# Mutational analysis of a nanobody interface with ribonuclease VapC19

The target is ribonuclease VapC19 from the Terrabacteria group.

Target sequence: MKLIDTTIAVDHLRGEPAAAVLLAELINNGEEIAASELVRFELLAGVRESELAALEAFFSAVVWTLVTEDIARIGGRLARRYRSSHRGIDDVDYLIAATAIVVDADLLTTNVRHFPMFPDLQPPY

Starting nanobody (VHH), numbered sequentially rather than by an antibody scheme: ELQLVESGGGLVQAGGSLTVSCAASGRISDYGYLGWSRQAPGKERELVAVINTDGNTGYADTVKGRFTISRDNAKNTLYLQMNSLKPEDTAMYYCAATDPGPLGFDYWGQGTQVTVSG

Co-folded model of the target and the binder:
Amino acid sequence: MKLIDTTIAVDHLRGEPAAAVLLAELINNGEEIAASELVRFELLAGVRESELAALEAFFSAVVWTLVTEDIARIGGRLARRYRSSHRGIDDVDYLIAATAIVVDADLLTTNVRHFPMFPDLQPPY
Amino acid sequence: ELQLVESGGGLVQAGGSLTVSCAASGRISDYGYLGWSRQAPGKERELVAVINTDGNTGYADTVKGRFTISRDNAKNTLYLQMNSLKPEDTAMYYCAATDPGPLGFDYWGQGTQVTVSG
């Protein structure tokens, strides 16, 4: 299972070919593509009316994860651990990191500096 | 509905080159992604190259550096230049088109066979 964040989703929706290749390879290899409902929130917050149909089609192709109590607790602990040493990490990033831990998924993001809790994390393209 | 027709497949020696083409019945500039996929016997279909409306490209690792995708919007034609061909490149090659949104392509051609011998 792969967990994508908003950066991967936006790249795909903007027509970035590297994102299209990544996601197609994952599907072809039988991988599930998951995302936090927080990513759905961020995408809906930035969408224009003319883009809604394409966005909803994208939503139907992703396995969505809830922000559960366990994710909130782990996310809060991650924020307490890293926020003084790593400025600029948003609360959503901590919750996405917590989601990856709870669901045992590999996180895919181009914004790897926001995930210091995963020191070996590399951008997928 | 968009119709896609591939051509240019054939038999080629290992180390050789081949260009396949895809003619579209409508304006290819109306689609956010165009691409080439391939399917070898007994294997899953594999996306090998993608191009967007800005001309930016993406390639599968298995073909990177050897294959080049290009488009001609005036002719409504998509191309795949294949160099340094290997027997592993033997497959049916399909042209495809979609908008960004779903994770797959909505329109597909019938395919053109590429066979690499030696």
């Amino acid at each position: 299972m792969k967990l994508i964040d908003t950066t991967i989703a936006v790249d795909h929706l903007r027509g970035e070919p590297a994102a299209a290749v990544l996601l197609a390879e994952l599907i072809n290899n039988g991988e599930e593509i998951a995302a936090s409902e927080l990513v759905r929130f961020e995408l809906l917050a930035g969408v224009r009316e003319s883009e809604l149909a394409a966005l909803e089609a994208f939503f139907s192709a992703v396995v969505w994860t809830l922000v559960t109590e366990d994710i909130a607790r782990i996310g809060g602990r991650l924020a307490r651990r890293y926020r003084s040493s790593h400025r600029g990490i948003d609360d959503v990033d901590y919750l996405i990191a917590a989601t990856a831990i709870v669901v045992d998924a590999d996180l895919l993001t181009t914004n790897v500096r926001h995930f210091p809790m995963f020191p070996d994390l590399q951008p997928p393209y | 509905e968009l119709q896609l027709v591939e051509s240019g497949g054939g038999l080629v020696q290992a180390g050789g080159s081949l260009t396949v083409s895809c003619a579209a019945s409508g304006r290819i500039s109306d689609y956010g992604y165009l691409g080439w996929s391939r399917q070898a016997p007994g294997k899953e279909r594999e996306l090998v190259a993608v191009i967007n409306t800005d001309g930016n490209t993406g390639y599968a690792d298995t073909v990177k550096g050897r294959f080049t995708i290009s488009r001609d919007n005036a002719k409504n034609t998509l191309y795949l230049q294949m160099n340094s061909l290997k027997p592993e490149d033997t497959a049916m090659y399909y042209c495809a088109a979609t908008d960004p949104g779903p994770l797959g392509f909505d329109y597909w051609g019938q395919g053109t066979q590429v066979t690499v011998s030696g």

All structures here are computed models, and every statement about binding is a prediction drawn from them, not a measurement.

## CDR1 and CDR2

The first variant carries G32L in CDR1, and predicted affinity rises over the starting design. The glycine makes no consistent contact, whereas the leucine rests against G15 in a target loop. Binder V50 also picks up target A20, while binder P100 and L103 lose target L13 and L23, respectively. Because G15 has no side chain, its backbone is accessible, and covering it plausibly accounts for the gain. This variant becomes the reference, the best design so far, on which the next variant is built and against which it is judged.

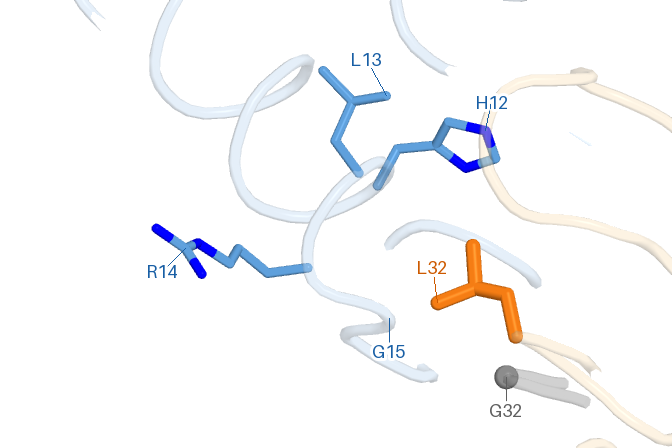
G32L near target H12, L13, R14 and G15, with the old side chain in gray, the new one in orange and target residues in blue. Throughout, dashed lines are the polar contacts of just the one model drawn; some don't hold up in repeat predictions, and the text doesn't count them.

Y33H+N52Q produces a large predicted loss, and the reference stands. Y33 in CDR1 hydrogen-bonds to the backbone of target H12 and E16 and lies against G15, E16 and A20. N52 in CDR2 bonds to the backbone of target G15 and touches P17. The variant cannot be placed reliably, so its contacts are unknown. Backbone hydrogen bonds demand precise geometry, which a shorter histidine or a longer glutamine could upset, but the two effects cannot be separated.

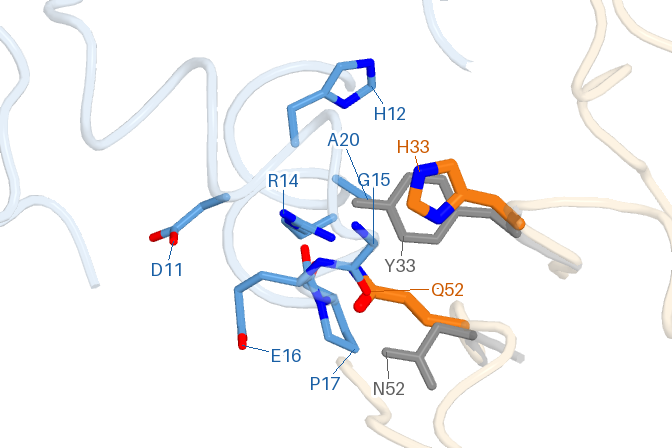
Y33H+N52Q superimposed on the reference pose, near target H12, G15, E16, P17 and A20.

## The CDR3 tip and its surroundings

With V50Y+L103T, predicted affinity falls sharply. In the reference, V50 in CDR2 meets target P17 and A20, and L103 in CDR3 sits against target H12, F58 and A61. No dependable complex emerges for the variant. Tyrosine may be too bulky for the valine's place, and threonine too small and polar for a largely hydrophobic patch; either could be responsible.

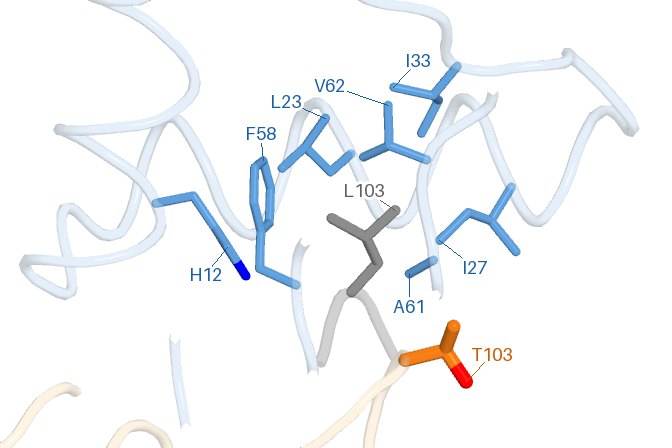
L103T overlaid on the reference pose, with target H12, L23, I27, I33, F58 and A61.

A large predicted loss follows G101E in CDR3. The glycine backbone forms a hydrogen bond with target H12, whereas the glutamate only grazes H12 and A57. The disturbance spreads: binder P102 loses its own backbone bond to target H12, binder L103 leaves target F58, and binder V50 leaves target A20. Glycine probably permits a close approach or a backbone conformation that a residue with a side chain cannot easily reproduce.

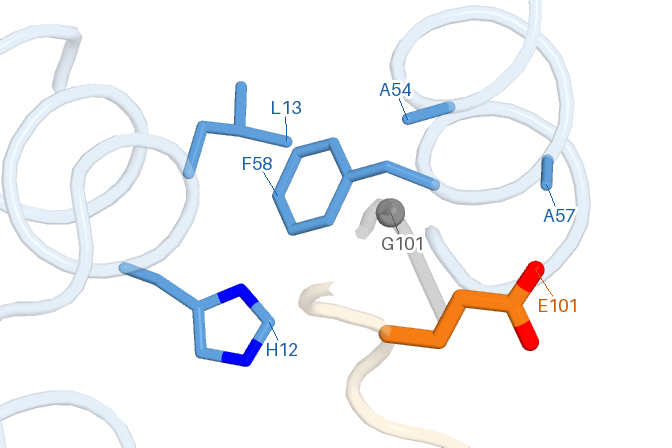
G101E beside target H12, L13, A54, A57 and F58.

One position earlier, P100M lowers predicted affinity. The proline only brushes target A54, while methionine settles against both L13 and A54. However, the bond from binder P102 to target H12 disappears, as does the contact of binder V50 with target A20. The added packing seems not to repay these losses, which suggests that proline serves mainly to shape the loop.

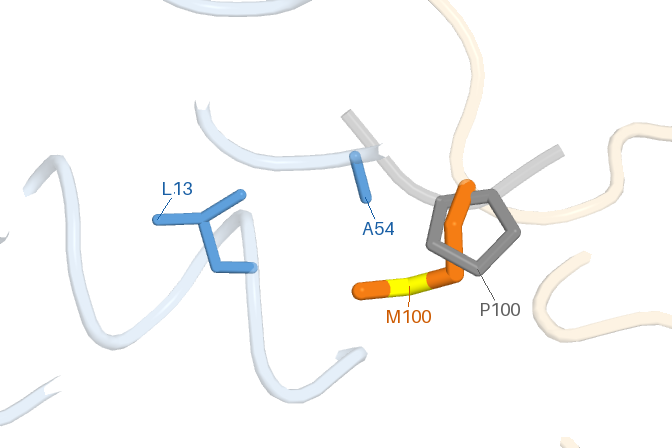
P100M with target L13 and A54.

Predicted affinity drops steeply for L103Y. The leucine's contacts with target H12, F58 and A61 have no known counterpart, because the variant's placement is uncertain. A rigid ring ending in a hydroxyl is likely too long, or too polar at its tip, for this patch. As a single mutation, it shows that position 103 is sensitive in its own right.

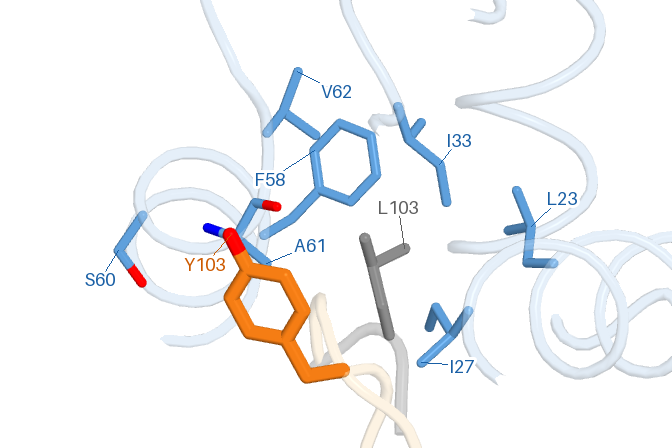
L103Y placed on the reference pose, among target L23, I27, I33, F58, A61 and V62.

The variant P100F gives a large predicted loss. A proline that scarcely reaches target A54 is replaced by a bulky aromatic residue, and the model finds no trustworthy binding mode. As with methionine, the substitution both adds volume and frees a backbone that the proline ring restrains, so either may disturb CDR3. The reference still carries G32L alone.

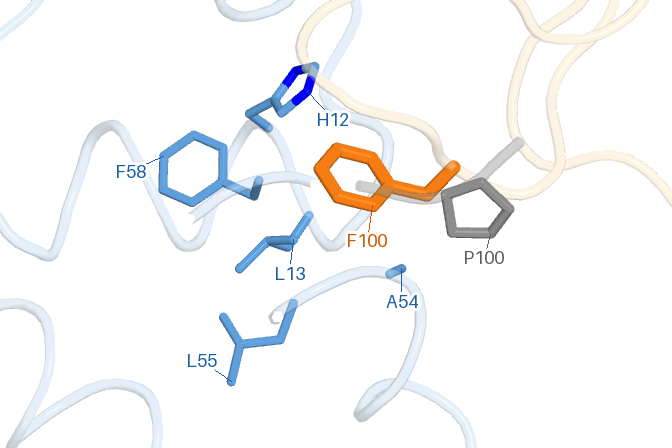
P100F near target H12, L13, A54, L55 and F58.

## CDR2 and the length of CDR3

G58H+T98M brings a predicted gain. In CDR2, G58 only skims target P17 and V21, whereas histidine lies against P17, A18 and V21. In CDR3, T98 has no consistent partner, whereas methionine reaches target H12. Binder Y33 adds a bond to the backbone of target G15 and a contact with P17, and binder V50 exchanges target A20 for V21. Binder L47 and L103 lose target A24 and H12, respectively. Fuller coverage of the surface around target P17 is a reasonable explanation, although this variant isolates neither mutation. Both enter the reference.

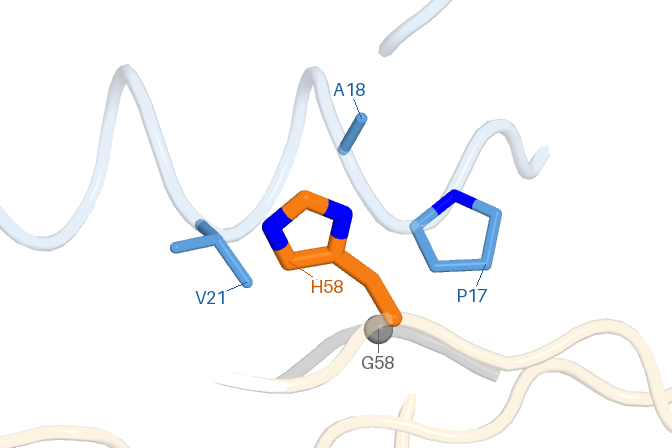
G58H with target P17, A18 and V21.

Predicted affinity rises with T53S+L103I, and both mutations are kept. Position 53 in CDR2 has no stable contact as either residue. In the current reference, L103 touches target L23, I27, I33, F58 and A61 and shares a backbone hydrogen bond with A24. Isoleucine retains L23, I33, F58 and A61 and adds no partner, so the contacts do not explain the gain. Its different branching may suit the pocket, or the serine may help indirectly.

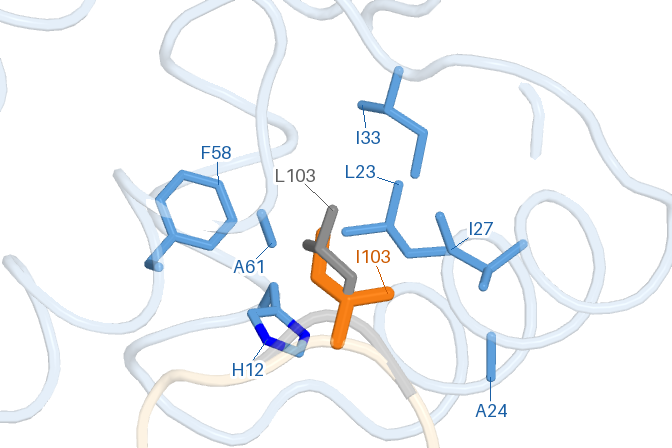
L103I among target H12, L23, A24, I27, I33, F58 and A61.

D99P, in CDR3, yields a predicted gain and joins the reference. Neither aspartate nor proline makes steady contact with the target, so the cause is presumably indirect. Proline restricts backbone rotation and, next to P100, may hold the loop in a shape that presents residues 101 to 103 to the target.

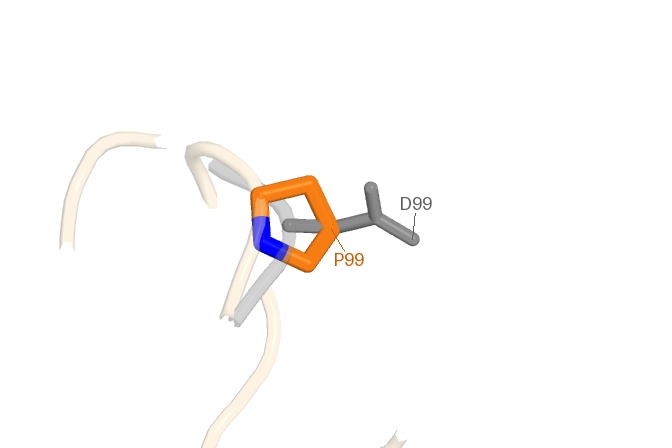
D99P, with no target residue close enough to be drawn.

## The CDR3 turn beside target H12

L32S+G101Y leads to a large predicted loss. Serine gives up the leucine's contact with target G15, and binder Y33 loses its bond to that residue. Tyrosine at 101 lies against target A53, A54 and A57, and binder I103 gains target I27. Yet the backbone bonds from positions 101 and 102 to target H12 both vanish, along with the contact of binder P102 with target A57. New packing appears a poor substitute for these interactions, though either mutation may contribute to the loss.

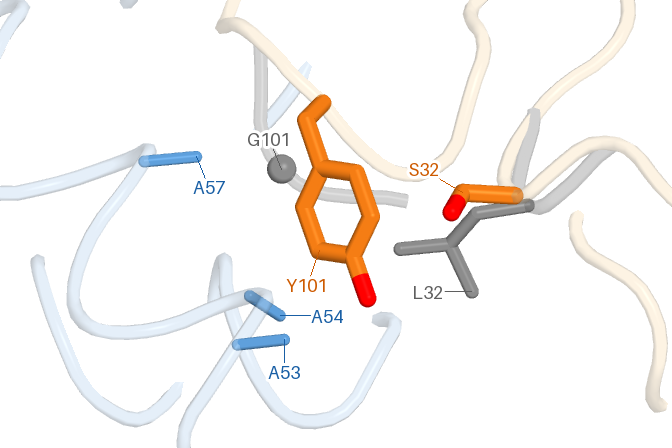
L32S+G101Y, with the reference binder laid onto the new pose, near target A53, A54 and A57.

For G101S+G104D, predicted affinity falls far below the reference. Serine touches target A57 in place of the glycine's bond to H12. Binder G104 only grazes target A24, while aspartate lies against I27. Binder Y33 and I103 also gain target H12 and I27, respectively. The missing hydrogen bond could explain the result, as could the cost of placing a carboxylate against a hydrophobic side chain.

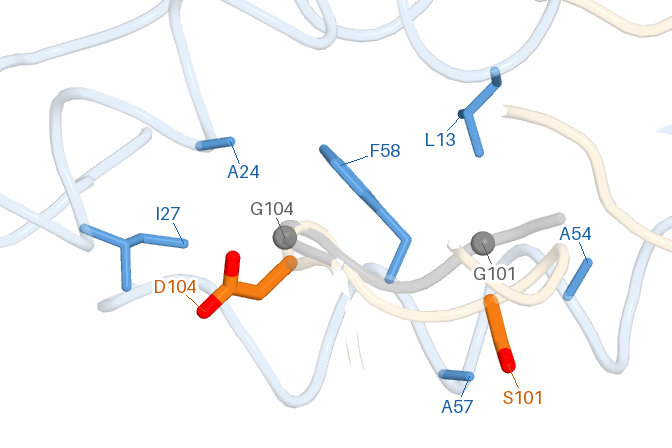
G101S+G104D with target L13, A24, I27, A54, A57 and F58.

The pair G101F+F105P causes a steep fall in predicted affinity. The binder shifts, and F101 keeps the backbone bond to target H12 while packing against H12, L23, I27, I33, F58 and A61, much the same pocket that binder I103 uses. Proline at 105 loses the phenylalanine's contact with target A24. Binder P102 gains target A61 but loses its bond to H12, binder I103 leaves target L23, and binder Y33 loses its bond to target G15. The new ring thus seems well buried at the expense of the wider interface, although removing F105 may matter as well.

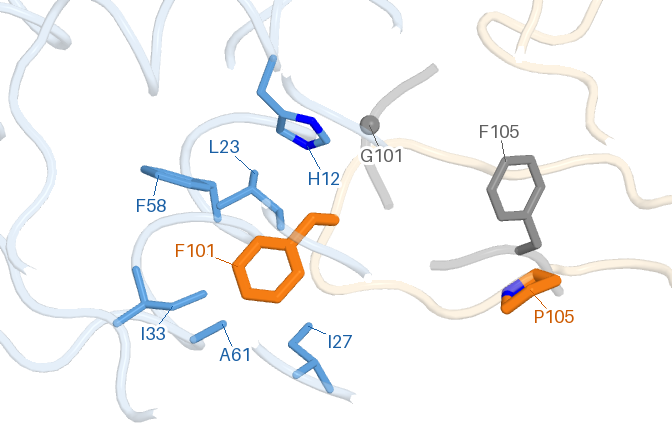
G101F+F105P, with the reference binder overlaid on the new pose, near target H12, L23, I27, I33, F58 and A61.

## The CDR3 base and the CDR2 edge

M98Q leaves predicted affinity about level, and the reference keeps methionine. In this background M98 only brushes target H12 and A20, and glutamine has no steady contact; binder Y33 also loses target P17. The tolerance hints that H58 contributes more to the earlier paired gain, but a return to threonine is untested.

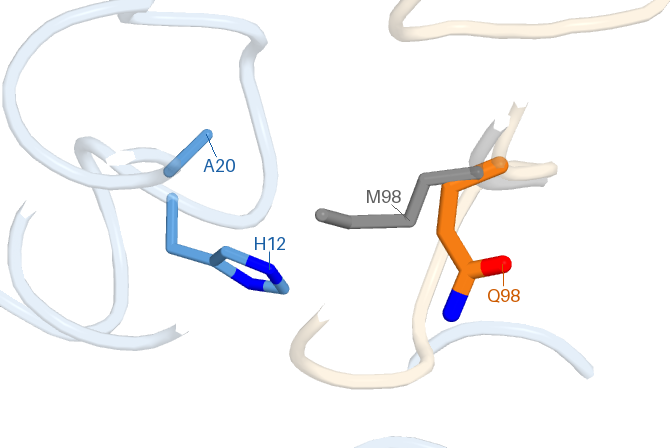
M98Q beside target H12 and A20.

N56M gives neither a clear predicted gain nor a loss and is not carried forward. Both asparagine and methionine rest against target P17. The contact apparently depends little on which of these side chains provides it.

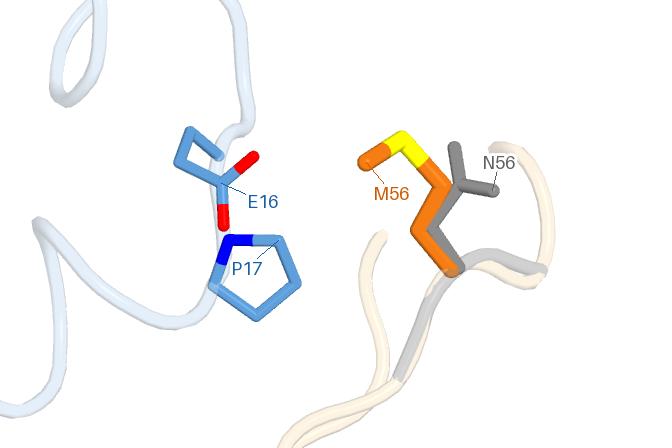
N56M beside target E16 and P17.

## The interface as a whole

The best design overall carries G32L+T53S+G58H+T98M+D99P+L103I. Its predicted affinity is far above that of the start, and its interface is modelled with confidence.

Final sequence: ELQLVESGGGLVQAGGSLTVSCAASGRISDYLYLGWSRQAPGKERELVAVINSDGNTHYADTVKGRFTISRDNAKNTLYLQMNSLKPEDTAMYYCAAMPPGPIGFDYWGQGTQVTVSG

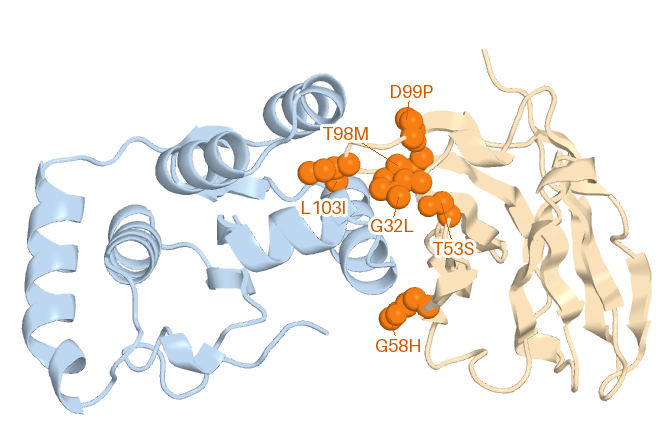
The final complex, with the target in pale blue, the binder in pale orange and side chains that differ from the start as orange spheres.

The predictions favor a binder that engages two regions of VapC19. The first is the loop at target G15 and E16 and the helix that follows. Here binder Y33 and N52 supply hydrogen bonds to the target backbone, and a leucine at 32 covers target G15. Binder V50 and H58 lie over target P17 and V21, with framework L47 also meeting V21. The favored pattern is polar groups of suitable reach, surrounded by moderately sized packing residues.

The second region is target H12 and the hydrophobic pocket of L23, I33, F58 and A61. The models favor prolines at binder 99 and 100, followed by G101 and P102, whose backbones bond to target H12. Position 103 is best served by a branched aliphatic side chain, isoleucine in the final design, while binder F105 rests on target A24.

The predictions argue against methionine or phenylalanine at 100, tyrosine at 103 and replacement of G101, since every variant lacking that glycine fares far worse. Y33H, N52Q, V50Y, L103T, L32S, G104D and F105P warrant caution, though each appears only within an unfavorable pair. Positions 56 and 98 allow some latitude. Extra side-chain contact is not favored when it costs the CDR3 backbone its hydrogen bonds to target H12.